The starting design was a nanobody that sat against the helices and an adjoining loop of its target, a bacterial four helix bundle protein.

Starting nanobody: QVQLQESGGGLVQPGGSLRLSCAASGFTLRDYVNYWVRQAPGEGREWVSVIFPKEGDKYYADSVKGRFTIARDNVKNTLYLLMDSLKSDDTAVYYCAADANEWLDIGAITHWGQGTQVTVSS

Target: MTETSNRSYKDLIVWQRAVKLCIDVYAATRRLPADERFGLCAQLRRAAVSVPSNVAEGYSRGTRPDYVRFLWVANGSLGELETQFLIVRELGFLDAPKVDALLANISEIIRLNRALIRSLTREVRP

A model of the two together, with the target as the first chain:
Amino acid sequence: MTETSNRSYKDLIVWQRAVKLCIDVYAATRRLPADERFGLCAQLRRAAVSVPSNVAEGYSRGTRPDYVRFLWVANGSLGELETQFLIVRELGFLDAPKVDALLANISEIIRLNRALIRSLTREVRP
Amino acid sequence: QVQLQESGGGLVQPGGSLRLSCAASGFTLRDYVNYWVRQAPGEGREWVSVIFPKEGDKYYADSVKGRFTIARDNVKNTLYLLMDSLKSDDTAVYYCAADANEWLDIGAITHWGQGTQVTVSS
């Protein structure tokens, strides 16, 4: 059957960081105004869940180009999160220091995800 | 012969500090991604910190950011983890590891040390 493997998307550092970010986004969005329940709150949570979901899906695909494609989708969701938290900061919906901490975390995950993409495209190069 | 040998673990009070060392032989750490990974009893392996080859970009798990520092001494071919403000949740076996690829996939890492126990007890 399936051979014992040392490999799972749960062992990916970018996935682990993305799941933690998700949890932090859910905690932060609880403090948004009630009027944003179906606005920024919903949008932030959807984008946050998309990051680790696309990392896991890409890892699970059968080809390296598909893997890289889903990592770029995750990168897009990270950009979406960054933009939306910048809007949250401008609107004053959350304390600026808390938003800045989330933005710094998002930025680091972007760098880790891009390092992974870079490594995978380098390995594919003929 | 490729080897990674950790040292510096032990028992420490909450709020205390430790420095872990990992001496590498048979390869040059600077050319590899270097990791600290920990495993608490009954838990999966959790990455703690990573340092990239050459330029040495450093990344930390959220749980240790601001408290732990990874460092590499290229002359001694030794990796360090400086741990400050230790908490009971930091109790684990700490492993030094290295891999030539930059996938950041701890399940695919090829070179592991034996591990050193860190216990934070009040």

All structures here were modelled, so every effect on binding is a prediction, not a measurement. Numbering is sequential along each chain and follows no antibody scheme.

The nanobody gathered Tyr35, Trp47 and Leu104 around target Ile13, while its Phe52, Tyr59 and Trp103 covered a nonpolar strip formed by target Leu112, Ala115, Leu116 and Leu120. In its CDR3 loop, Leu104 and Ile106 made backbone hydrogen bonds with target Ile13 and Asp11. Salt bridges joined binder Asp62, Lys65, Glu102 and Asp105 to target Arg17, Glu108, Arg122 and Arg7, respectively. Each mutant was built on and compared with the template, meaning the best design so far.

## Mutant 1: position 107

The first swap was glycine 107 to aspartate in CDR3, where the glycine only grazed target Arg7 and Asp11. Computed binding went down sharply, and the mutant had no reliable placement on the target. An added side chain may have crowded the loop, and its charge may have repelled Asp11.

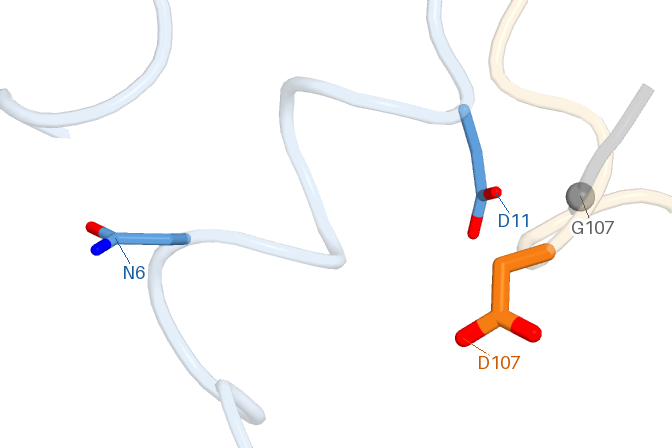
Glycine 107 to aspartate, with the old residue gray, the new one orange, and target Asn6 and Asp11 blue. Only one of the repeated predictions is pictured each time, with dashes for its possible hydrogen bonds; the text goes by what most predictions agree on, which may be fewer bonds.

## Mutant 2: position 107

Swapping glycine 107 to glutamate put a longer acid beside target Arg7 and Asp11. This mutant also underperformed badly in silico, and its position was uncertain. Extra reach did not help, suggesting that the site disfavored bulk, negative charge or the loss of glycine's backbone freedom.

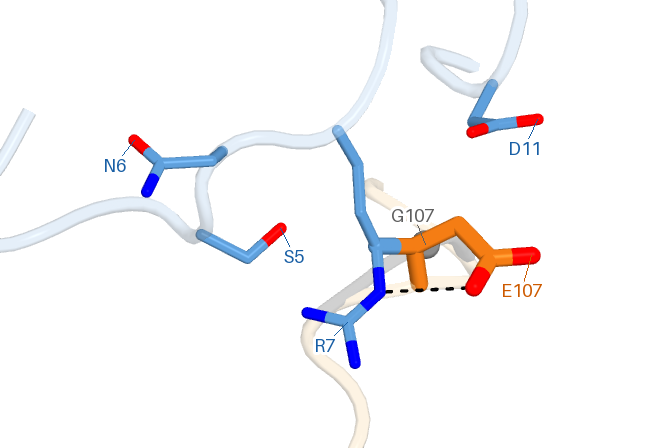
Glycine 107 to glutamate, with target Ser5, Asn6, Arg7 and Asp11.

## Mutant 3: position 105

Aspartate 105 to leucine replaced a CDR3 residue that paired with target Arg7, rested on Leu12 and lay near the like-charged Asp11. The modelled interaction got weaker. No dependable structure of the complex emerged, but losing the salt bridge plausibly outweighed any relief from repulsion.

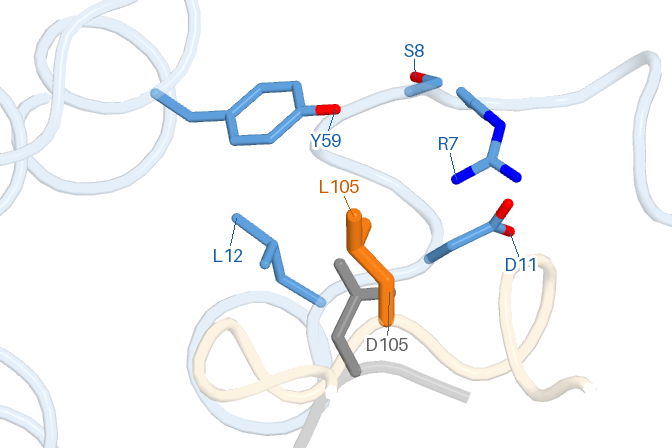
Aspartate 105 to leucine, near target Arg7, Asp11 and Leu12.

## Mutant 4: position 35

In CDR1, tyrosine 35 to lysine removed a ring that lay against target Ile13. The mutant was expected to be a much weaker binder and could not be placed with confidence. Burying a charge beside that nonpolar side chain was probably costly.

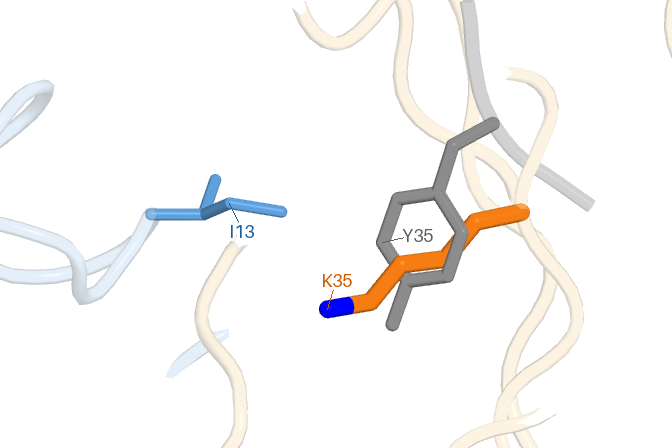
Tyrosine 35 to lysine, beside target Ile13.

## Mutant 5: position 105

Aspartate 105 to tyrosine put a ring where the acid had met target Arg7 and Leu12. Computed binding went down. The ring touched target Arg7, Ser8, Asp11, Leu12 and Tyr59, and binder Phe52, Glu102 and Trp103 also gained contacts. Broader packing apparently could not replace the carboxylate.

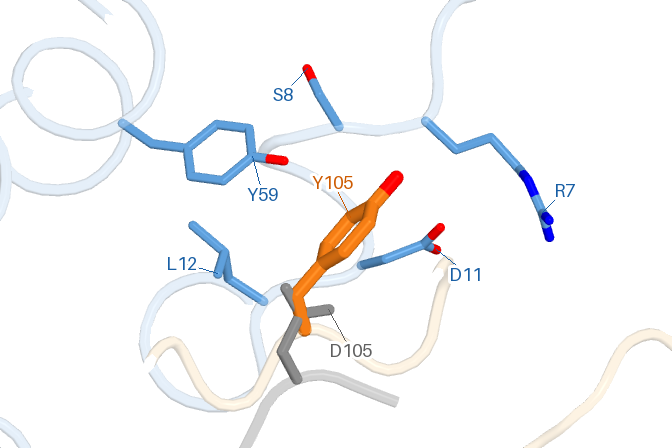
Aspartate 105 to tyrosine, among target Arg7, Ser8, Asp11, Leu12 and Tyr59.

## Mutant 6: position 106

Isoleucine 106 to leucine reshaped a CDR3 side chain that leaned on target Asp11. The mutant outperformed the starting design in silico and became the template. Leu106 kept the backbone hydrogen bond to Asp11, but its side chain now met target Ile13. Moving the branch point outward probably suited this nonpolar neighbor.

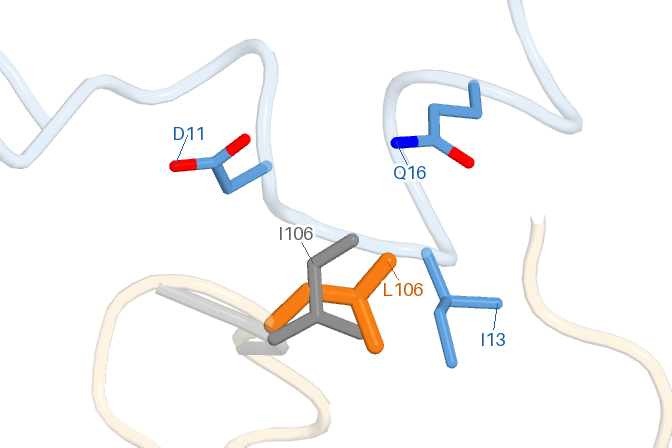
Isoleucine 106 to leucine, with target Asp11, Ile13 and Gln16.

## Mutant 7: position 58

Lysine 58 to threonine altered a CDR2 residue with no lasting target contact. The modelled interaction got weaker. Threonine made no consistent contact either, so the interface offered no direct explanation.

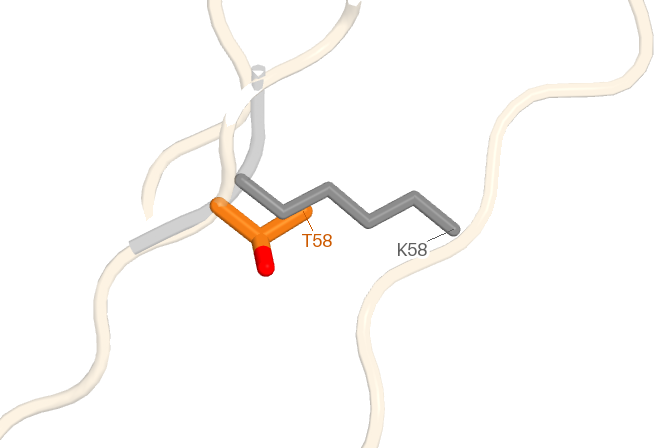
Lysine 58 to threonine, with no target residue near enough to draw.

## Mutant 8: position 50

Valine 50 to tryptophan enlarged a CDR2 residue that only brushed target Ile13. This mutant underperformed the template in silico. The indole reached both Ile13 and Leu112 of the target, but it may have crowded the binder side chains already gathered there.

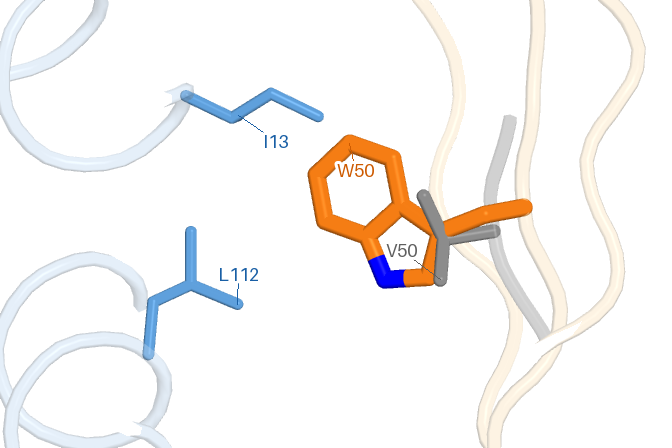
Valine 50 to tryptophan, beside target Ile13 and Leu112.

## Mutant 9: position 52

Phenylalanine 52 to tryptophan widened the CDR2 ring resting on target Ala115. Computed binding went down. Trp52 spread onto target Leu116 and Ser119, while binder Trp103 lost touch with Leu116. Binder Asp57 gained a salt bridge to target Arg118, but binder Asp62 lost one that it made with Lys20 in the template. The larger ring seemed to win contacts at the expense of existing ones.

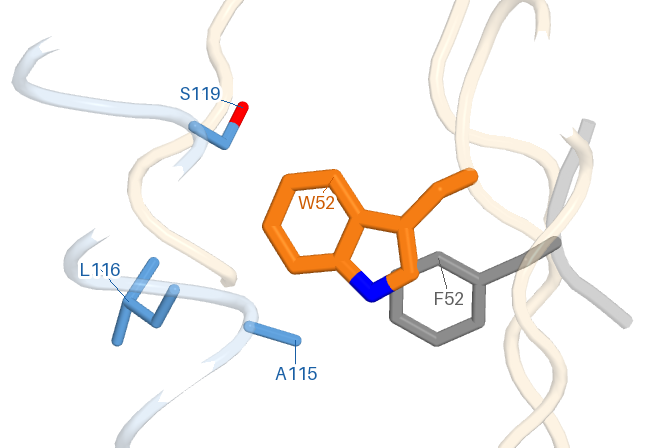
Phenylalanine 52 to tryptophan, with target Ala115, Leu116 and Ser119.

## Mutant 10: position 106

Leucine 106 to arginine replaced the residue that touched target Ile13 and bonded to the Asp11 backbone. The modelled interaction got far weaker, leaving no trustworthy binding geometry. Since both isoleucine and leucine fared better, the site probably preferred a compact, nonpolar side chain.

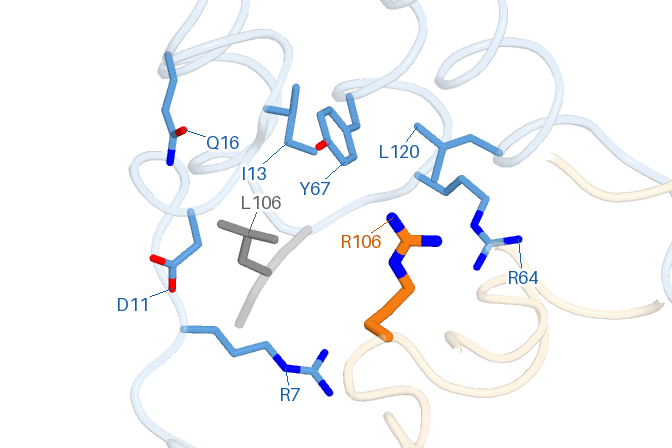
Leucine 106 to arginine, overlaid on the template's pose, near target Arg7, Asp11, Ile13 and Arg64.

## Mutant 11: position 103

Tryptophan 103 to leucine shrank the CDR3 residue covering target Leu116 and Leu120. Computed binding was essentially unchanged, and the template kept its tryptophan. Leu103 reached the same leucines, while binder Leu106 shifted from target Ile13 to Asp11. Nonpolar contact at position 103 appeared to matter more than the indole itself.

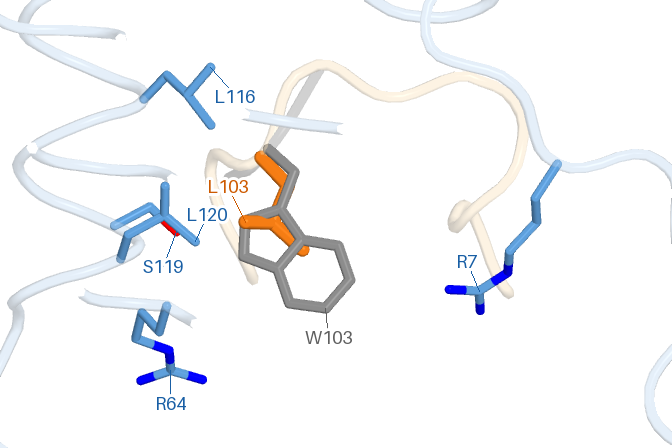
Tryptophan 103 to leucine, near target Leu116, Ser119 and Leu120.

## Mutant 12: position 110

Threonine 110 to proline changed a CDR3 residue in only glancing contact with target Glu3. Computed binding went up sharply, and this mutant became the template, carrying Leu106 with it. Proline had no persistent target contact, and Leu106 left target Ile13. However, binder Ala100 and Asn101 now met target Arg125, with Asn101 hydrogen bonding to its backbone. Proline restricts backbone rotation and may have held the loop in a favorable shape.

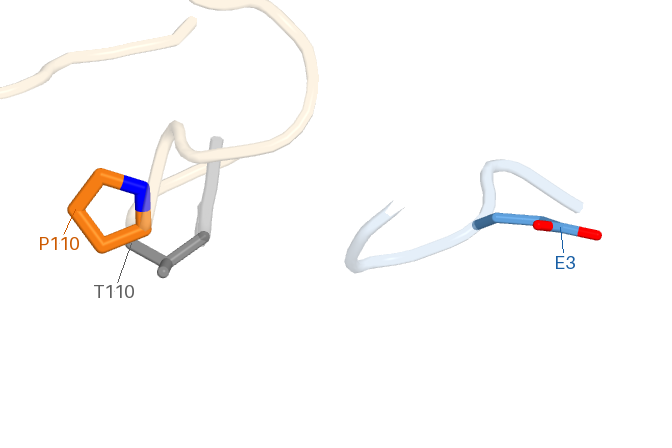
Threonine 110 to proline, with target Glu3.

## Mutant 13: position 101

Asparagine 101 to aspartate put a charge on the CDR3 residue that bonded to target Arg125. The result was expected to be a weaker binder. Asp101 only skimmed target Ser119, and the binder's contacts with Val124 and Arg125 fell away. Repulsion from the nearby target Glu123 was a plausible cause.

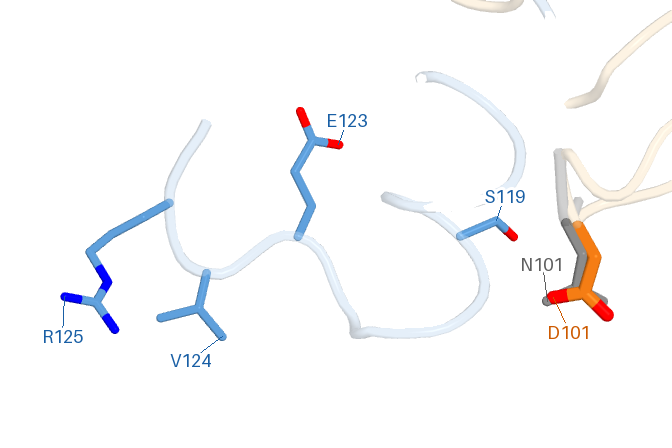
Asparagine 101 to aspartate, with target Ser119, Glu123, Val124 and Arg125.

## Mutant 14: position 111

Histidine 111 to valine replaced a CDR3 residue that lightly touched target Pro126. The mutant underperformed by a wide margin in silico. Valine found no stable partner, and binder Ala100 and Asn101 let go of target Arg125. As at position 110, the effect probably traveled through the shape of the loop.

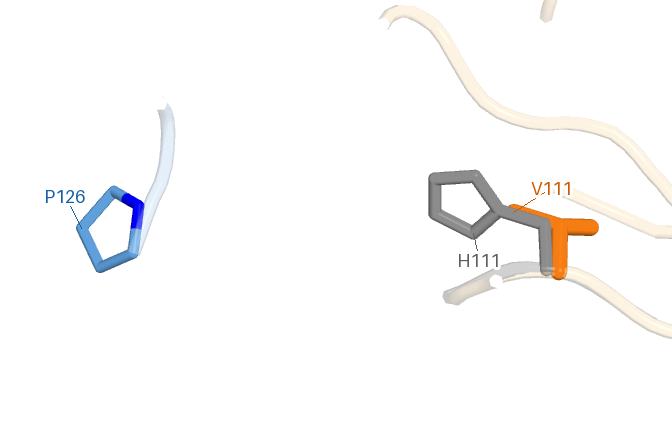
Histidine 111 to valine, beside target Pro126.

## Mutant 15: position 105

Aspartate 105 to asparagine kept the residue's size but removed its charge. In this template, the aspartate lay on target Leu12 near Asp11, without its earlier salt bridge. The modelled interaction got much weaker. Asn105 still touched Leu12, but among other shifts, binder Trp47 lost a hydrogen bond to target Gln16 and binder Ala100 left Arg125. The local contacts did not explain so large a drop, although the leucine, tyrosine and asparagine swaps together suggested that the charge mattered.

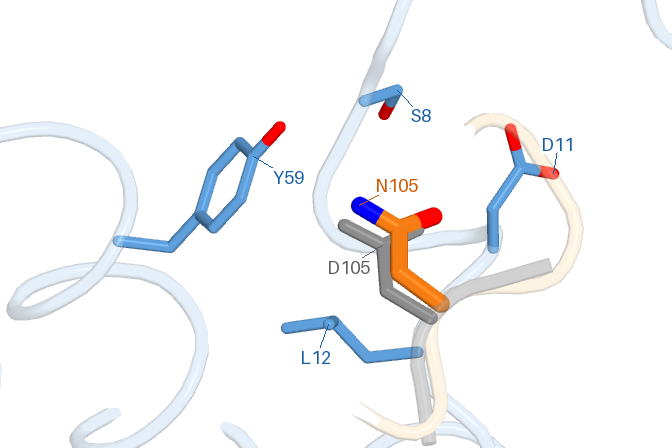
Aspartate 105 to asparagine, with target Ser8, Asp11, Leu12 and Tyr59.

## Mutant 16: position 101

Asparagine 101 to arginine put a long, positive side chain in place of the amide that engaged target Arg125. The modelled interaction got stronger, and the swap joined the template. Arg101 lay against target Glu123 and binder Leu106 returned to Ile13, while contacts with target Val124 and Arg125 disappeared. Those contacts were apparently dispensable. Arginine ranked above asparagine and aspartate below it, consistent with a preference for positive charge near Glu123, though no salt bridge was seen.

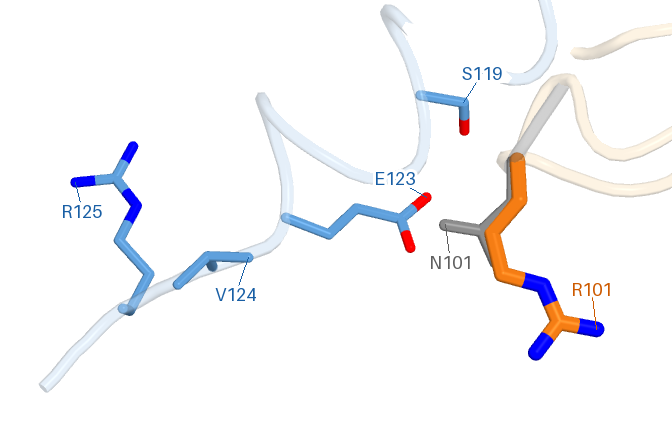
Asparagine 101 to arginine, with target Ser119, Glu123, Val124 and Arg125.

## What the predictions favored

The best design combined isoleucine 106 to leucine, threonine 110 to proline and asparagine 101 to arginine. Its interface was modelled with confidence, and it was expected to be a far stronger binder than the starting nanobody.

Best design: QVQLQESGGGLVQPGGSLRLSCAASGFTLRDYVNYWVRQAPGEGREWVSVIFPKEGDKYYADSVKGRFTIARDNVKNTLYLLMDSLKSDDTAVYYCAADAREWLDLGAIPHWGQGTQVTVSS

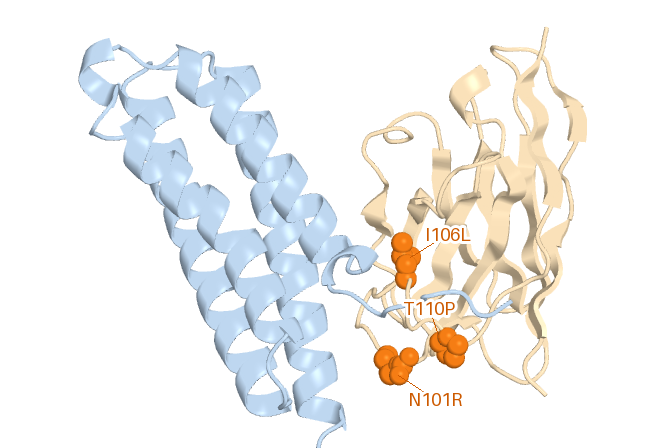
The whole final complex, with the target pale blue, the binder pale orange and the side chains that differ from the start as orange spheres.

The predictions favored a binder that surrounded target Ile13 with aromatic and aliphatic side chains, here Tyr35, Trp47, Leu104 and Leu106, with the two leucines also bonding to the target backbone. Binder Phe52, Tyr59 and either tryptophan or leucine at 103 covered the target's nonpolar strip from Leu112 to Leu120. Around these patches, binder Asp62 paired with target Lys20, Lys65 with target Glu108, and Glu102 with target Arg118 and Arg122.

Within CDR3, computed binding was best with arginine at 101, aspartate at 105, leucine at 106, glycine at 107, proline at 110 and histidine at 111, even though several of these hardly met the target. The predictions argued against positive charge at binder positions 35 and 106, acids at 101 and 107, neutral replacements at 105, tryptophan at 50 or 52, threonine at 58 and valine at 111.